# Nanobody substitutions against a dihydrodipicolinate synthetase family protein

The target is a bacterial protein of the dihydrodipicolinate synthetase family, possibly one domain of it. The site combines largely hydrophobic strand residues with surrounding loops and a few helix positions.

Target sequence: MTITRGTRGVYAIAPTPFEPDGSIDVTSLDRLVDFYGEVGVDGLTVLGQLGEAPKLDQDEALDIARRVIARTDVPVVVGVSAPGFAAMRSLTAAVMDAGAAGVMIAPPRTLRTDDQVVGYYAGAAQAIGTDVPFVIQDYLY

The binder is a nanobody of 115 residues, starting from this sequence: QLQLVESGGGLVQAGGSMRLSCAASRNIFFWTMGWHRQAPGKQRELVAKIVALATDYADSVKGRFTISRDNTKNTVYLQMNSLKVEDTAVYYCAAWLSGQDLTYWGQGTQVTVSS

Predicted starting complex, target first:
Amino acid sequence: MTITRGTRGVYAIAPTPFEPDGSIDVTSLDRLVDFYGEVGVDGLTVLGQLGEAPKLDQDEALDIARRVIARTDVPVVVGVSAPGFAAMRSLTAAVMDAGAAGVMIAPPRTLRTDDQVVGYYAGAAQAIGTDVPFVIQDYLY
Amino acid sequence: QLQLVESGGGLVQAGGSMRLSCAASRNIFFWTMGWHRQAPGKQRELVAKIVALATDYADSVKGRFTISRDNTKNTVYLQMNSLKVEDTAVYYCAAWLSGQDLTYWGQGTQVTVSS
């Protein structure tokens, strides 16, 4: 169980569970959502784990987001990290239309300087729009 | 369950200023927050809303009212300047998520603008 802390409240990360055949384990996903509702988190993040979003096509990502959004009454924040800003914008628009409260963005691991990271997030903010709340994944190994 | 508590209302002379506050029981960073008002004998109307960096205002208050939020205090504000008698109403704080139909309401705070 992973919980992120900050000025945005207590948001729990709901990792995508998979069946042995690689399909999405929707029963376990529903149980995770229900569990976090019971503990009283301020919101949920989905599709925010390292490597998770690249393993899913857009239809699968949208299915996960819709399912979680329909099952909880707290804000749902969706990871929209993508290889380029056009894909990020497309996925952001789709999850916001599905009822996401905002999005989460992890920078590419290839960025090495503060200026590169700042430039990346300026571009990402421009791509997703000013009315889309977003957070940066902030973790260290 | 999100709870909202308004404060800051009262009596003010026309041309004056007043700030309303709305304290939320939970973190509001990802919420759409708004102020509505209801004057006697009229329907409740949206006055201002804020989501992320985006704000929107009713035409009747543009340039005079400013919505803002302090996410560290889970509080949203309505700064009301150049108040007019027609601004007299009960002001309600509201919170909602755009993809869900539920709106949470505060109890309301009275603003009375005297000439």

Every structure and outcome here is computed, with binding judged from modelled complexes rather than measured. Numbering runs sequentially along each chain and follows no antibody scheme. Each candidate is made from the running best, initially the starting design.

## 1. R26G

Binder Arg26, in CDR1, forms a salt bridge with target Asp42 and a hydrogen bond to the backbone of target Gly40. With glycine here, predicted affinity is lower, and arginine stays. The model cannot place the candidate reliably, but losing both polar links is a likely cause.

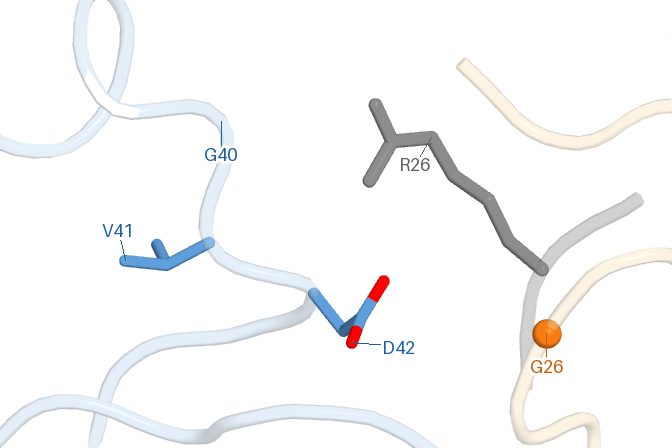
R26G near target Gly40, Val41 and Asp42, with the old side chain in gray, the new residue in orange and target residues in blue. Only one of the repeated predictions is pictured each time, with dashes for its possible hydrogen bonds; the discussion ignores those that don't recur across predictions.

## 2. L97G

In CDR3, binder Leu97 rests against target Pro75. The glycine candidate is predicted to bind far worse and is set aside. Its pose is uncertain. Glycine presumably gives up the hydrophobic contact and may also loosen the loop.

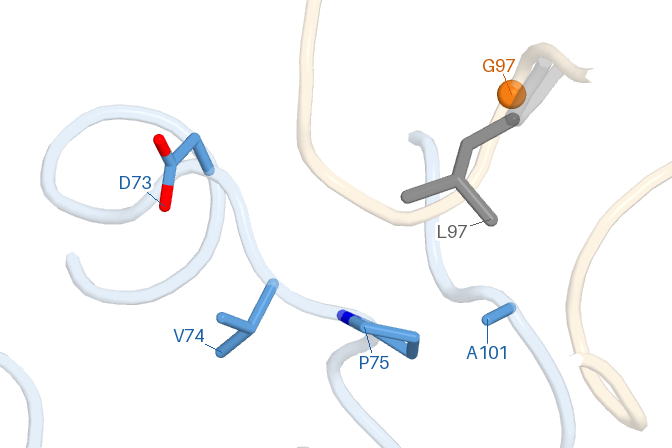
L97G laid onto the earlier design's pose, with target Asp73, Val74, Pro75 and Ala101.

## 3. G99V

The binder's Gly99, in CDR3, just grazes a target residue that is also numbered Gly99. Valine makes the nanobody less likely to bind, by the model, so glycine remains. No dependable contacts emerge; a branched side chain may crowd the target or restrict the bend of the loop.

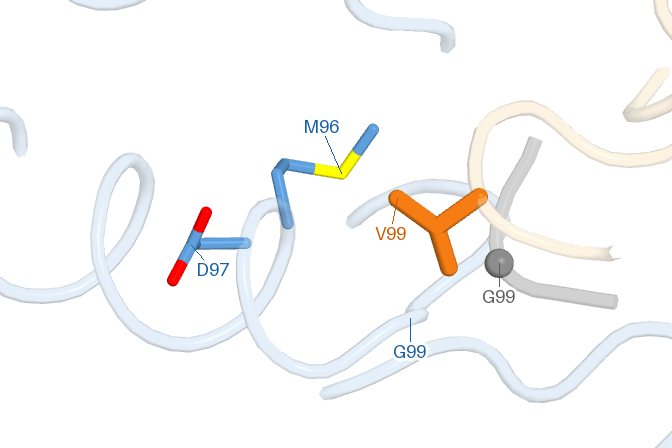
G99V beside target Met96, Asp97 and Gly99.

## 4. W31Y

Binder Trp31, in CDR1, lies against target Pro75. Predicted affinity is about the same with tyrosine, and the running best keeps tryptophan. Tyr31 meets the same proline, which suggests that either aromatic face can cover its nonpolar ring.

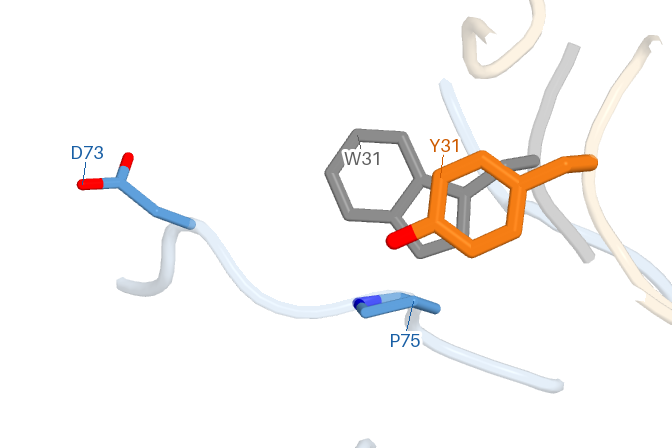
W31Y beside target Asp73 and Pro75.

## 5. Q100I

Binder Gln100, in CDR3, lightly brushes target Ile69, Thr72, Asp73 and Val74. Isoleucine gives a much lower predicted affinity and is not kept. The model finds no settled arrangement. One possibility is that this spot needs a flexible side chain with a polar tip, and isoleucine offers neither feature.

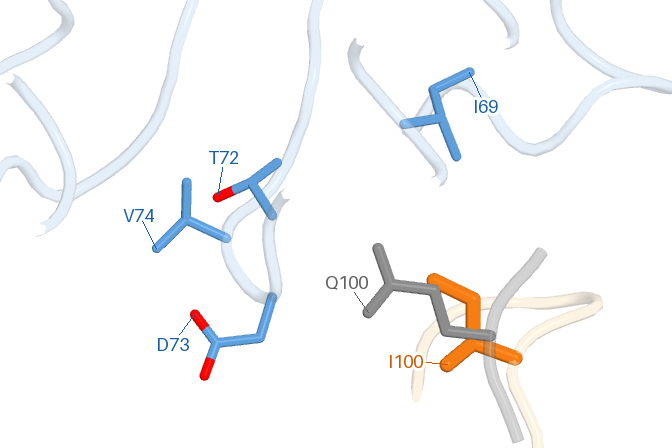
Q100I overlaid on the earlier design's pose, with target Ile69, Thr72, Asp73 and Val74.

## 6. A52N

In CDR2, binder Ala52 sits against the target loop formed by Asp131, Val132 and Pro133. This candidate is predicted to bind about as well as the running best, which is unchanged. Asn52 keeps those contacts and hydrogen-bonds to the backbone of target Thr130 and Val132. The new bonds may only repay the cost of taking the amide out of water.

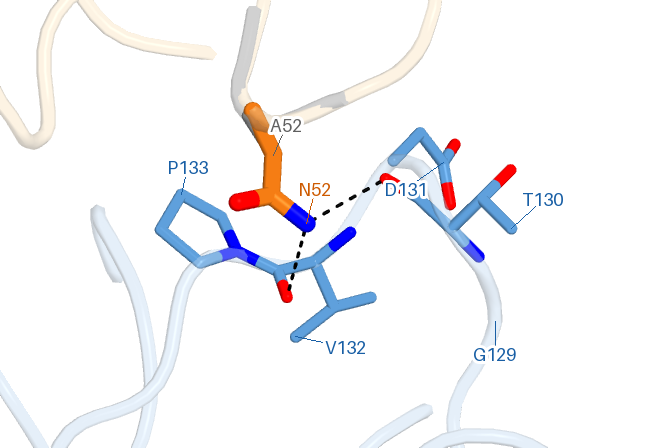
A52N along the target stretch from Gly129 to Pro133.

## 7. F30T

Binder Phe30, in CDR1, nestles among target Tyr11, Val77, Ala101, Gly102, Pro133 and Val135. By the model, the threonine candidate is far less likely to bind, and phenylalanine stays. There is no trustworthy pose, but threonine is probably too small and polar to fill this hydrophobic patch.

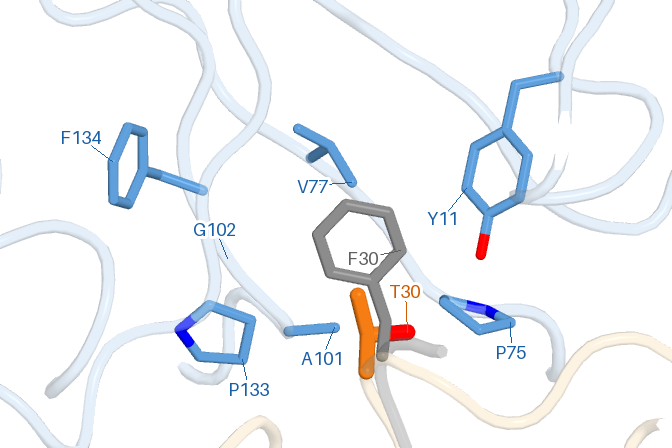
F30T laid onto the earlier design's pose, among target residues including Tyr11, Val77, Ala101 and Pro133.

## 8. A52V

Valine replaces binder Ala52, which contacts target Asp131, Val132 and Pro133. The nanobody is predicted to bind worse, so alanine is retained. The new contacts are unresolved. Since asparagine is tolerated, the trouble may be valine's branching next to the backbone more than its size.

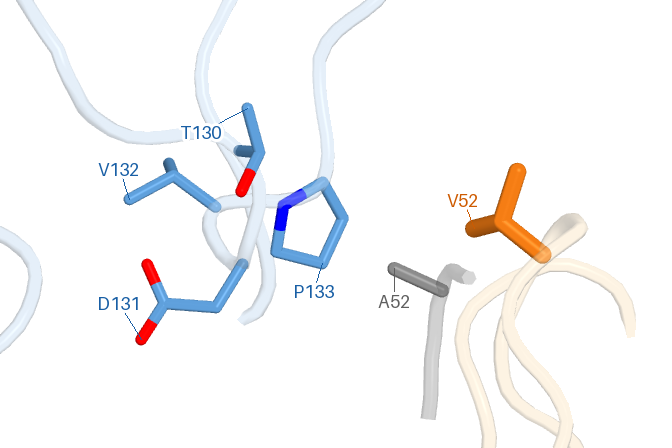
A52V beside target Thr130, Asp131, Val132 and Pro133.

## 9. F29L, W31N and S98M

Binder Phe29 touches target Arg8 and Val135, binder Trp31 covers target Pro75, and binder Ser98 has no consistent partner. Together the substitutions leave predicted affinity far lower, and none is carried forward. The placement is unreliable. Losing two aromatic rings from CDR1 is a plausible cause, though no single change can be blamed.

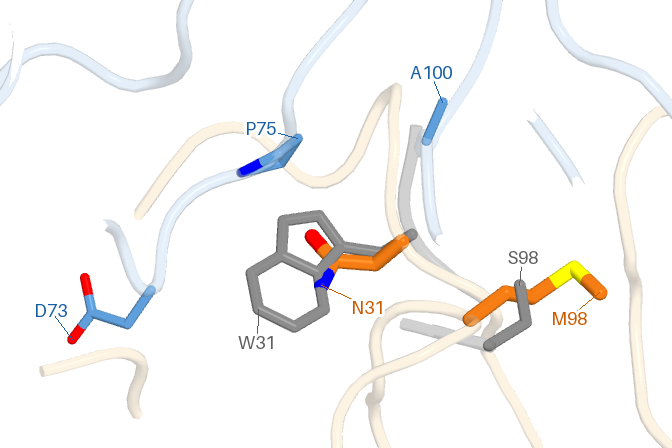
S98M and W31N overlaid on the earlier design's pose, with target Asp73, Pro75 and Ala100.

## 10. F30Y

This substitution adds a hydroxyl to binder Phe30, in the patch around target Tyr11, Val77 and Val135. Binding is less likely, by the model, and the running best stands. The candidate has no clear pose. Keeping the ring may explain why the penalty is milder than with threonine, while the hydroxyl may lack room or a polar partner.

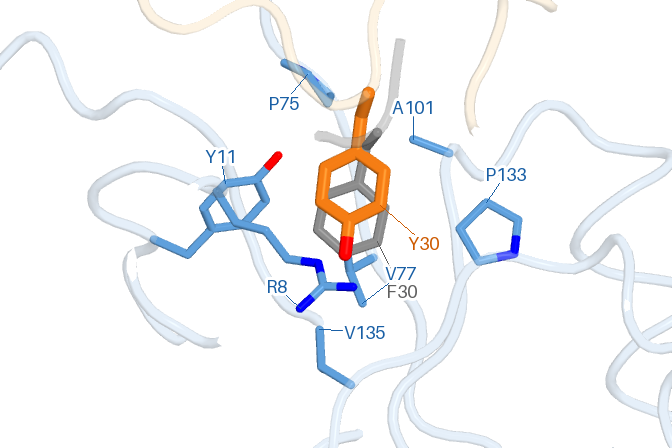
F30Y among target residues including Tyr11, Val77, Pro133 and Val135.

## 11. F29W, F30D and L97V

On the binder, Phe29 meets target Arg8 and Val135, Phe30 fills the hydrophobic patch, and Leu97 touches target Pro75. The combination is predicted to bind much worse and is dropped. Its geometry is uncertain. Burying a charged aspartate in the patch would probably be costly, but the other substitutions may contribute.

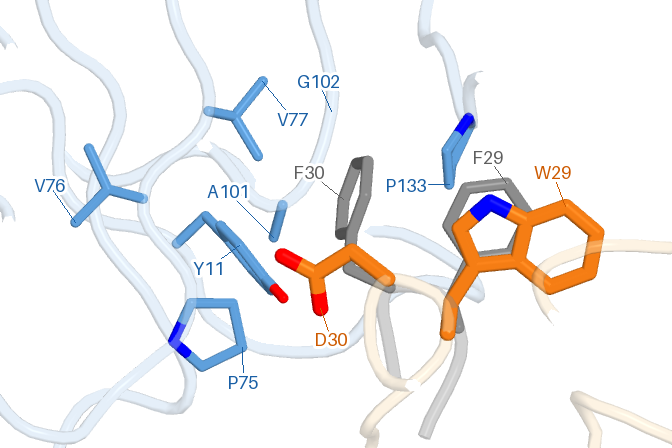
F30D and F29W laid onto the earlier design's pose, near target Tyr11, Pro75, Val77 and Pro133.

## 12. F29I, A52N and Q100P

Binder Phe29 lies on target Arg8 and Val135, binder Ala52 on target Asp131 to Pro133, and binder Gln100 skims target Ile69 and Thr72 to Val74. Predicted affinity is lower for the trio, which is not kept. No firm pose is available. A52N alone makes little difference, so suspicion falls on the lost ring at 29, proline's constraint on CDR3, or both.

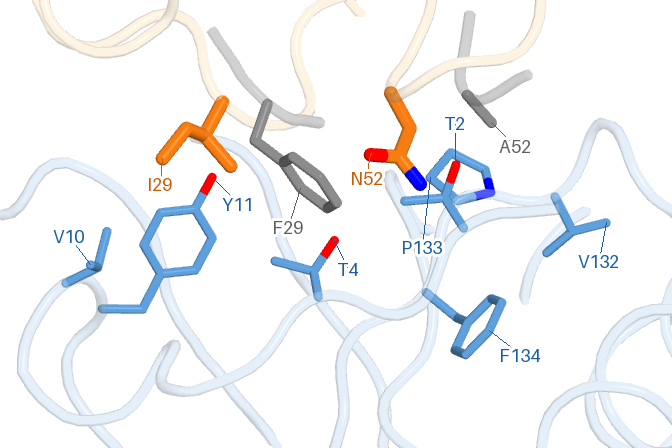
A52N and F29I with target residues including Tyr11, Val132, Pro133 and Phe134.

## 13. Q100R

Arginine replaces binder Gln100, with its glancing contacts to target Ile69 and Thr72 to Val74. This candidate is predicted to bind better and becomes the running best.

Arg100 hydrogen-bonds to the backbone of target Ile69 and Thr72 and leans on target Ile69 and Gly99. Elsewhere, binder Asn27 loses its bond to target Thr7 and its contact with target Gly9. A long, positively charged side chain probably suits the free carbonyls where the target helix gives way to a loop, and isoleucine could not bond to them.

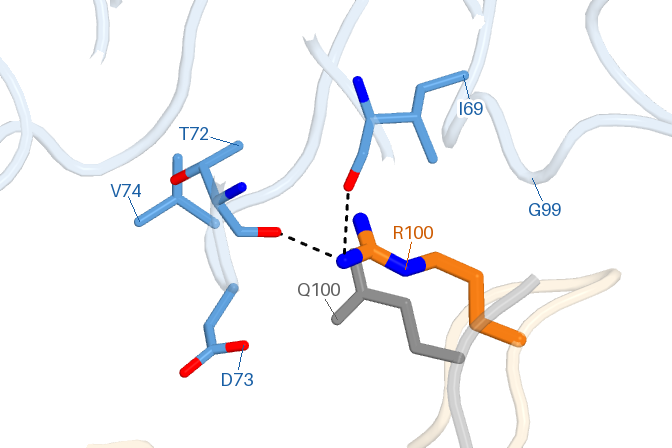
Q100R with target Ile69, Thr72, Asp73, Val74 and Gly99.

## 14. N27W, S98K and R100K

In the running best, binder Asn27 touches target Arg8 and bonds to its backbone. Binder Ser98 grazes target Met96, Gly99 and Ala100, while binder Arg100 bonds to target Ile69 and Thr72. Predicted affinity is higher with the three substitutions, and all are carried forward.

Trp27 lies against target Arg8 and Tyr11, and Lys98 only brushes target Met96, Asp97 and Gly99. Lys100 preserves the backbone bonds, and binder Phe29 gains contact with target Pro133. Broader packing by CDR1 may explain the gain, but the three effects cannot be separated.

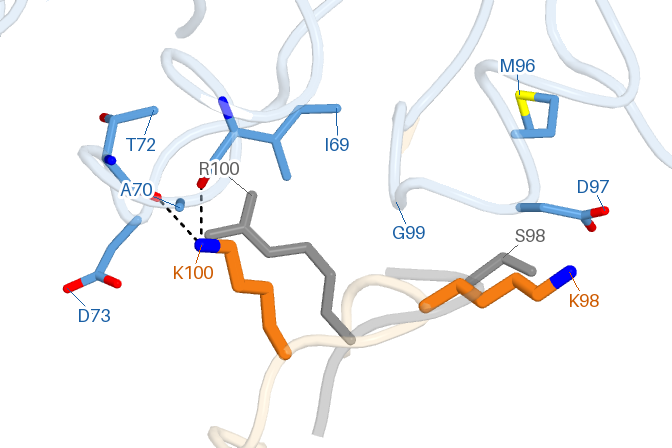
R100K and S98K near target Ile69, Thr72, Met96, Asp97 and Gly99.

## 15. W31Y

Binder Trp31 still rests on target Pro75, now in a design carrying Trp27, Lys98 and Lys100. With tyrosine the nanobody is more likely to bind, by the model, and this becomes the running best. Tyr31 touches the same proline, so its contacts do not explain the gain. The contrast with candidate 4 suggests that a substitution's value depends on the residues around it.

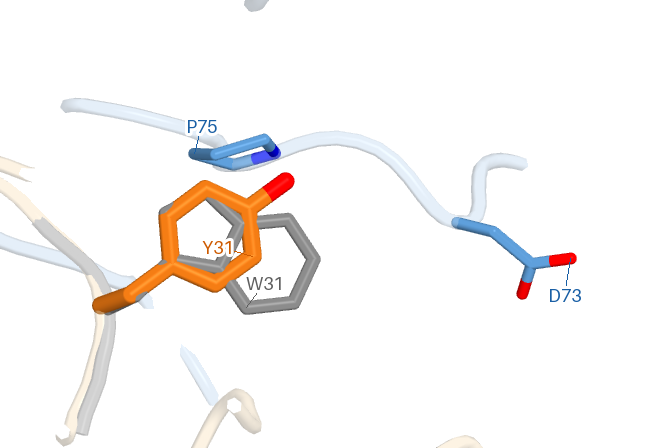
W31Y next to target Asp73 and Pro75.

## 16. W27S, F30V and L53T

Binder Trp27 now contacts target Thr7, Arg8 and Tyr11 and bonds to the Thr7 backbone. Binder Phe30 occupies the hydrophobic patch, and binder Leu53 touches target Thr130, sharing a backbone hydrogen bond with it. The candidate is predicted to bind far worse, leaving the running best unchanged.

Ser27 keeps the Thr7 bond but loses Tyr11, and Val30 reaches only target Pro75 and Ala101. Thr53 adds a hydrogen bond to the Thr130 backbone. Binder Arg26 also loses its bond to target Gly40, and binder Lys100 its packing against target Ile69. The lost aromatic packing probably outweighs the added bond.

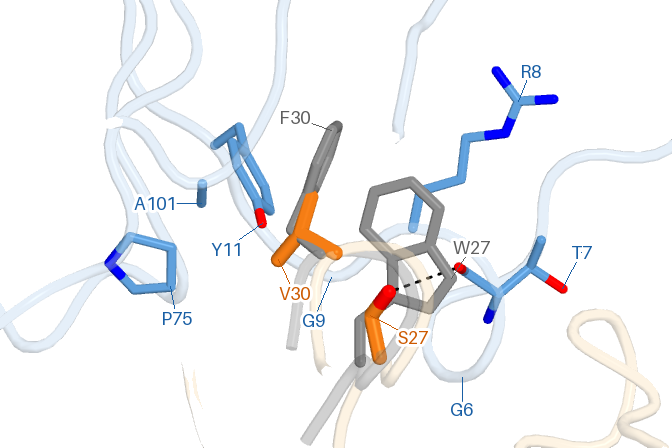
F30V and W27S with target residues including Thr7, Arg8, Tyr11, Pro75 and Ala101.

## 17. R26Y, W27E and F30G

Binder Arg26 engages target Gly40 and Asp42, binder Trp27 covers target Thr7, Arg8 and Tyr11, and binder Phe30 sits in the hydrophobic patch. Predicted affinity is much lower, and the substitutions are discarded. The model yields no credible placement. Removing a salt bridge and two aromatic contacts at once likely strips CDR1 of much of its grip.

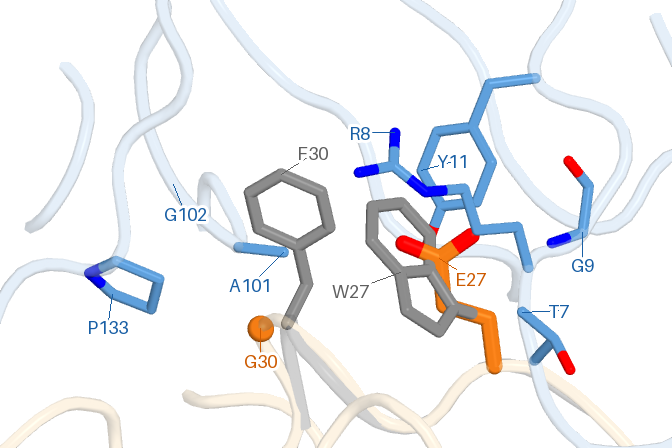
F30G and W27E overlaid on the earlier design's pose, near target Thr7, Arg8, Tyr11 and Pro133.

## The best design and what the predictions favor

Candidate 15 ranks highest, differing from the start by N27W, W31Y, S98K and Q100K. Its predicted affinity is far higher than the starting design's, and its interface is modelled with moderate confidence.

Final sequence: QLQLVESGGGLVQAGGSMRLSCAASRWIFFYTMGWHRQAPGKQRELVAKIVALATDYADSVKGRFTISRDNTKNTVYLQMNSLKVEDTAVYYCAAWLKGKDLTYWGQGTQVTVSS

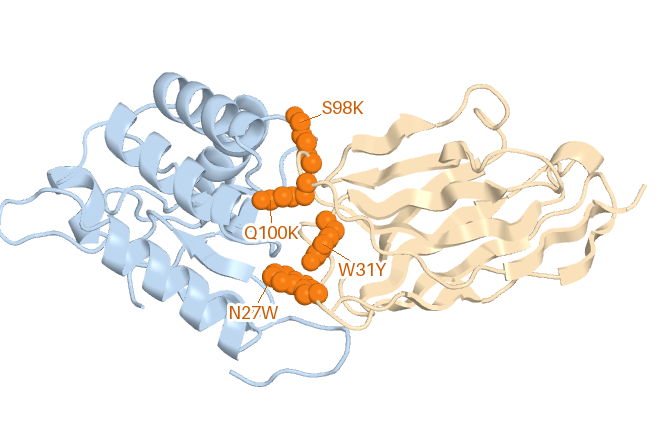
The whole final complex, with the target in pale blue, the binder in pale orange and side chains that differ from the start as orange spheres.

The predictions favor an aromatic CDR1 centred on binder Phe30, in the patch around target Tyr11, Val77 and Val135. They favor covering target Pro75 with binder Leu97 and an aromatic residue at 31, tyrosine in the final setting. Binder Trp27 and Phe29 extend the packing, although neither is tested alone.

Around this core, the model prefers long, positive side chains: binder Arg26 for target Asp42, and arginine or lysine at binder position 100 for the backbone of target Ile69 and Thr72. CDR2 follows target Thr130 to Pro133, bonding through the backbone of binder Leu53 and Ala54 and accepting alanine or asparagine at 52.

By these predictions, a binder should avoid small or polar replacements at 30, even tyrosine, along with glycine at 26 or 97, valine at 52 or 99, and isoleucine at 100.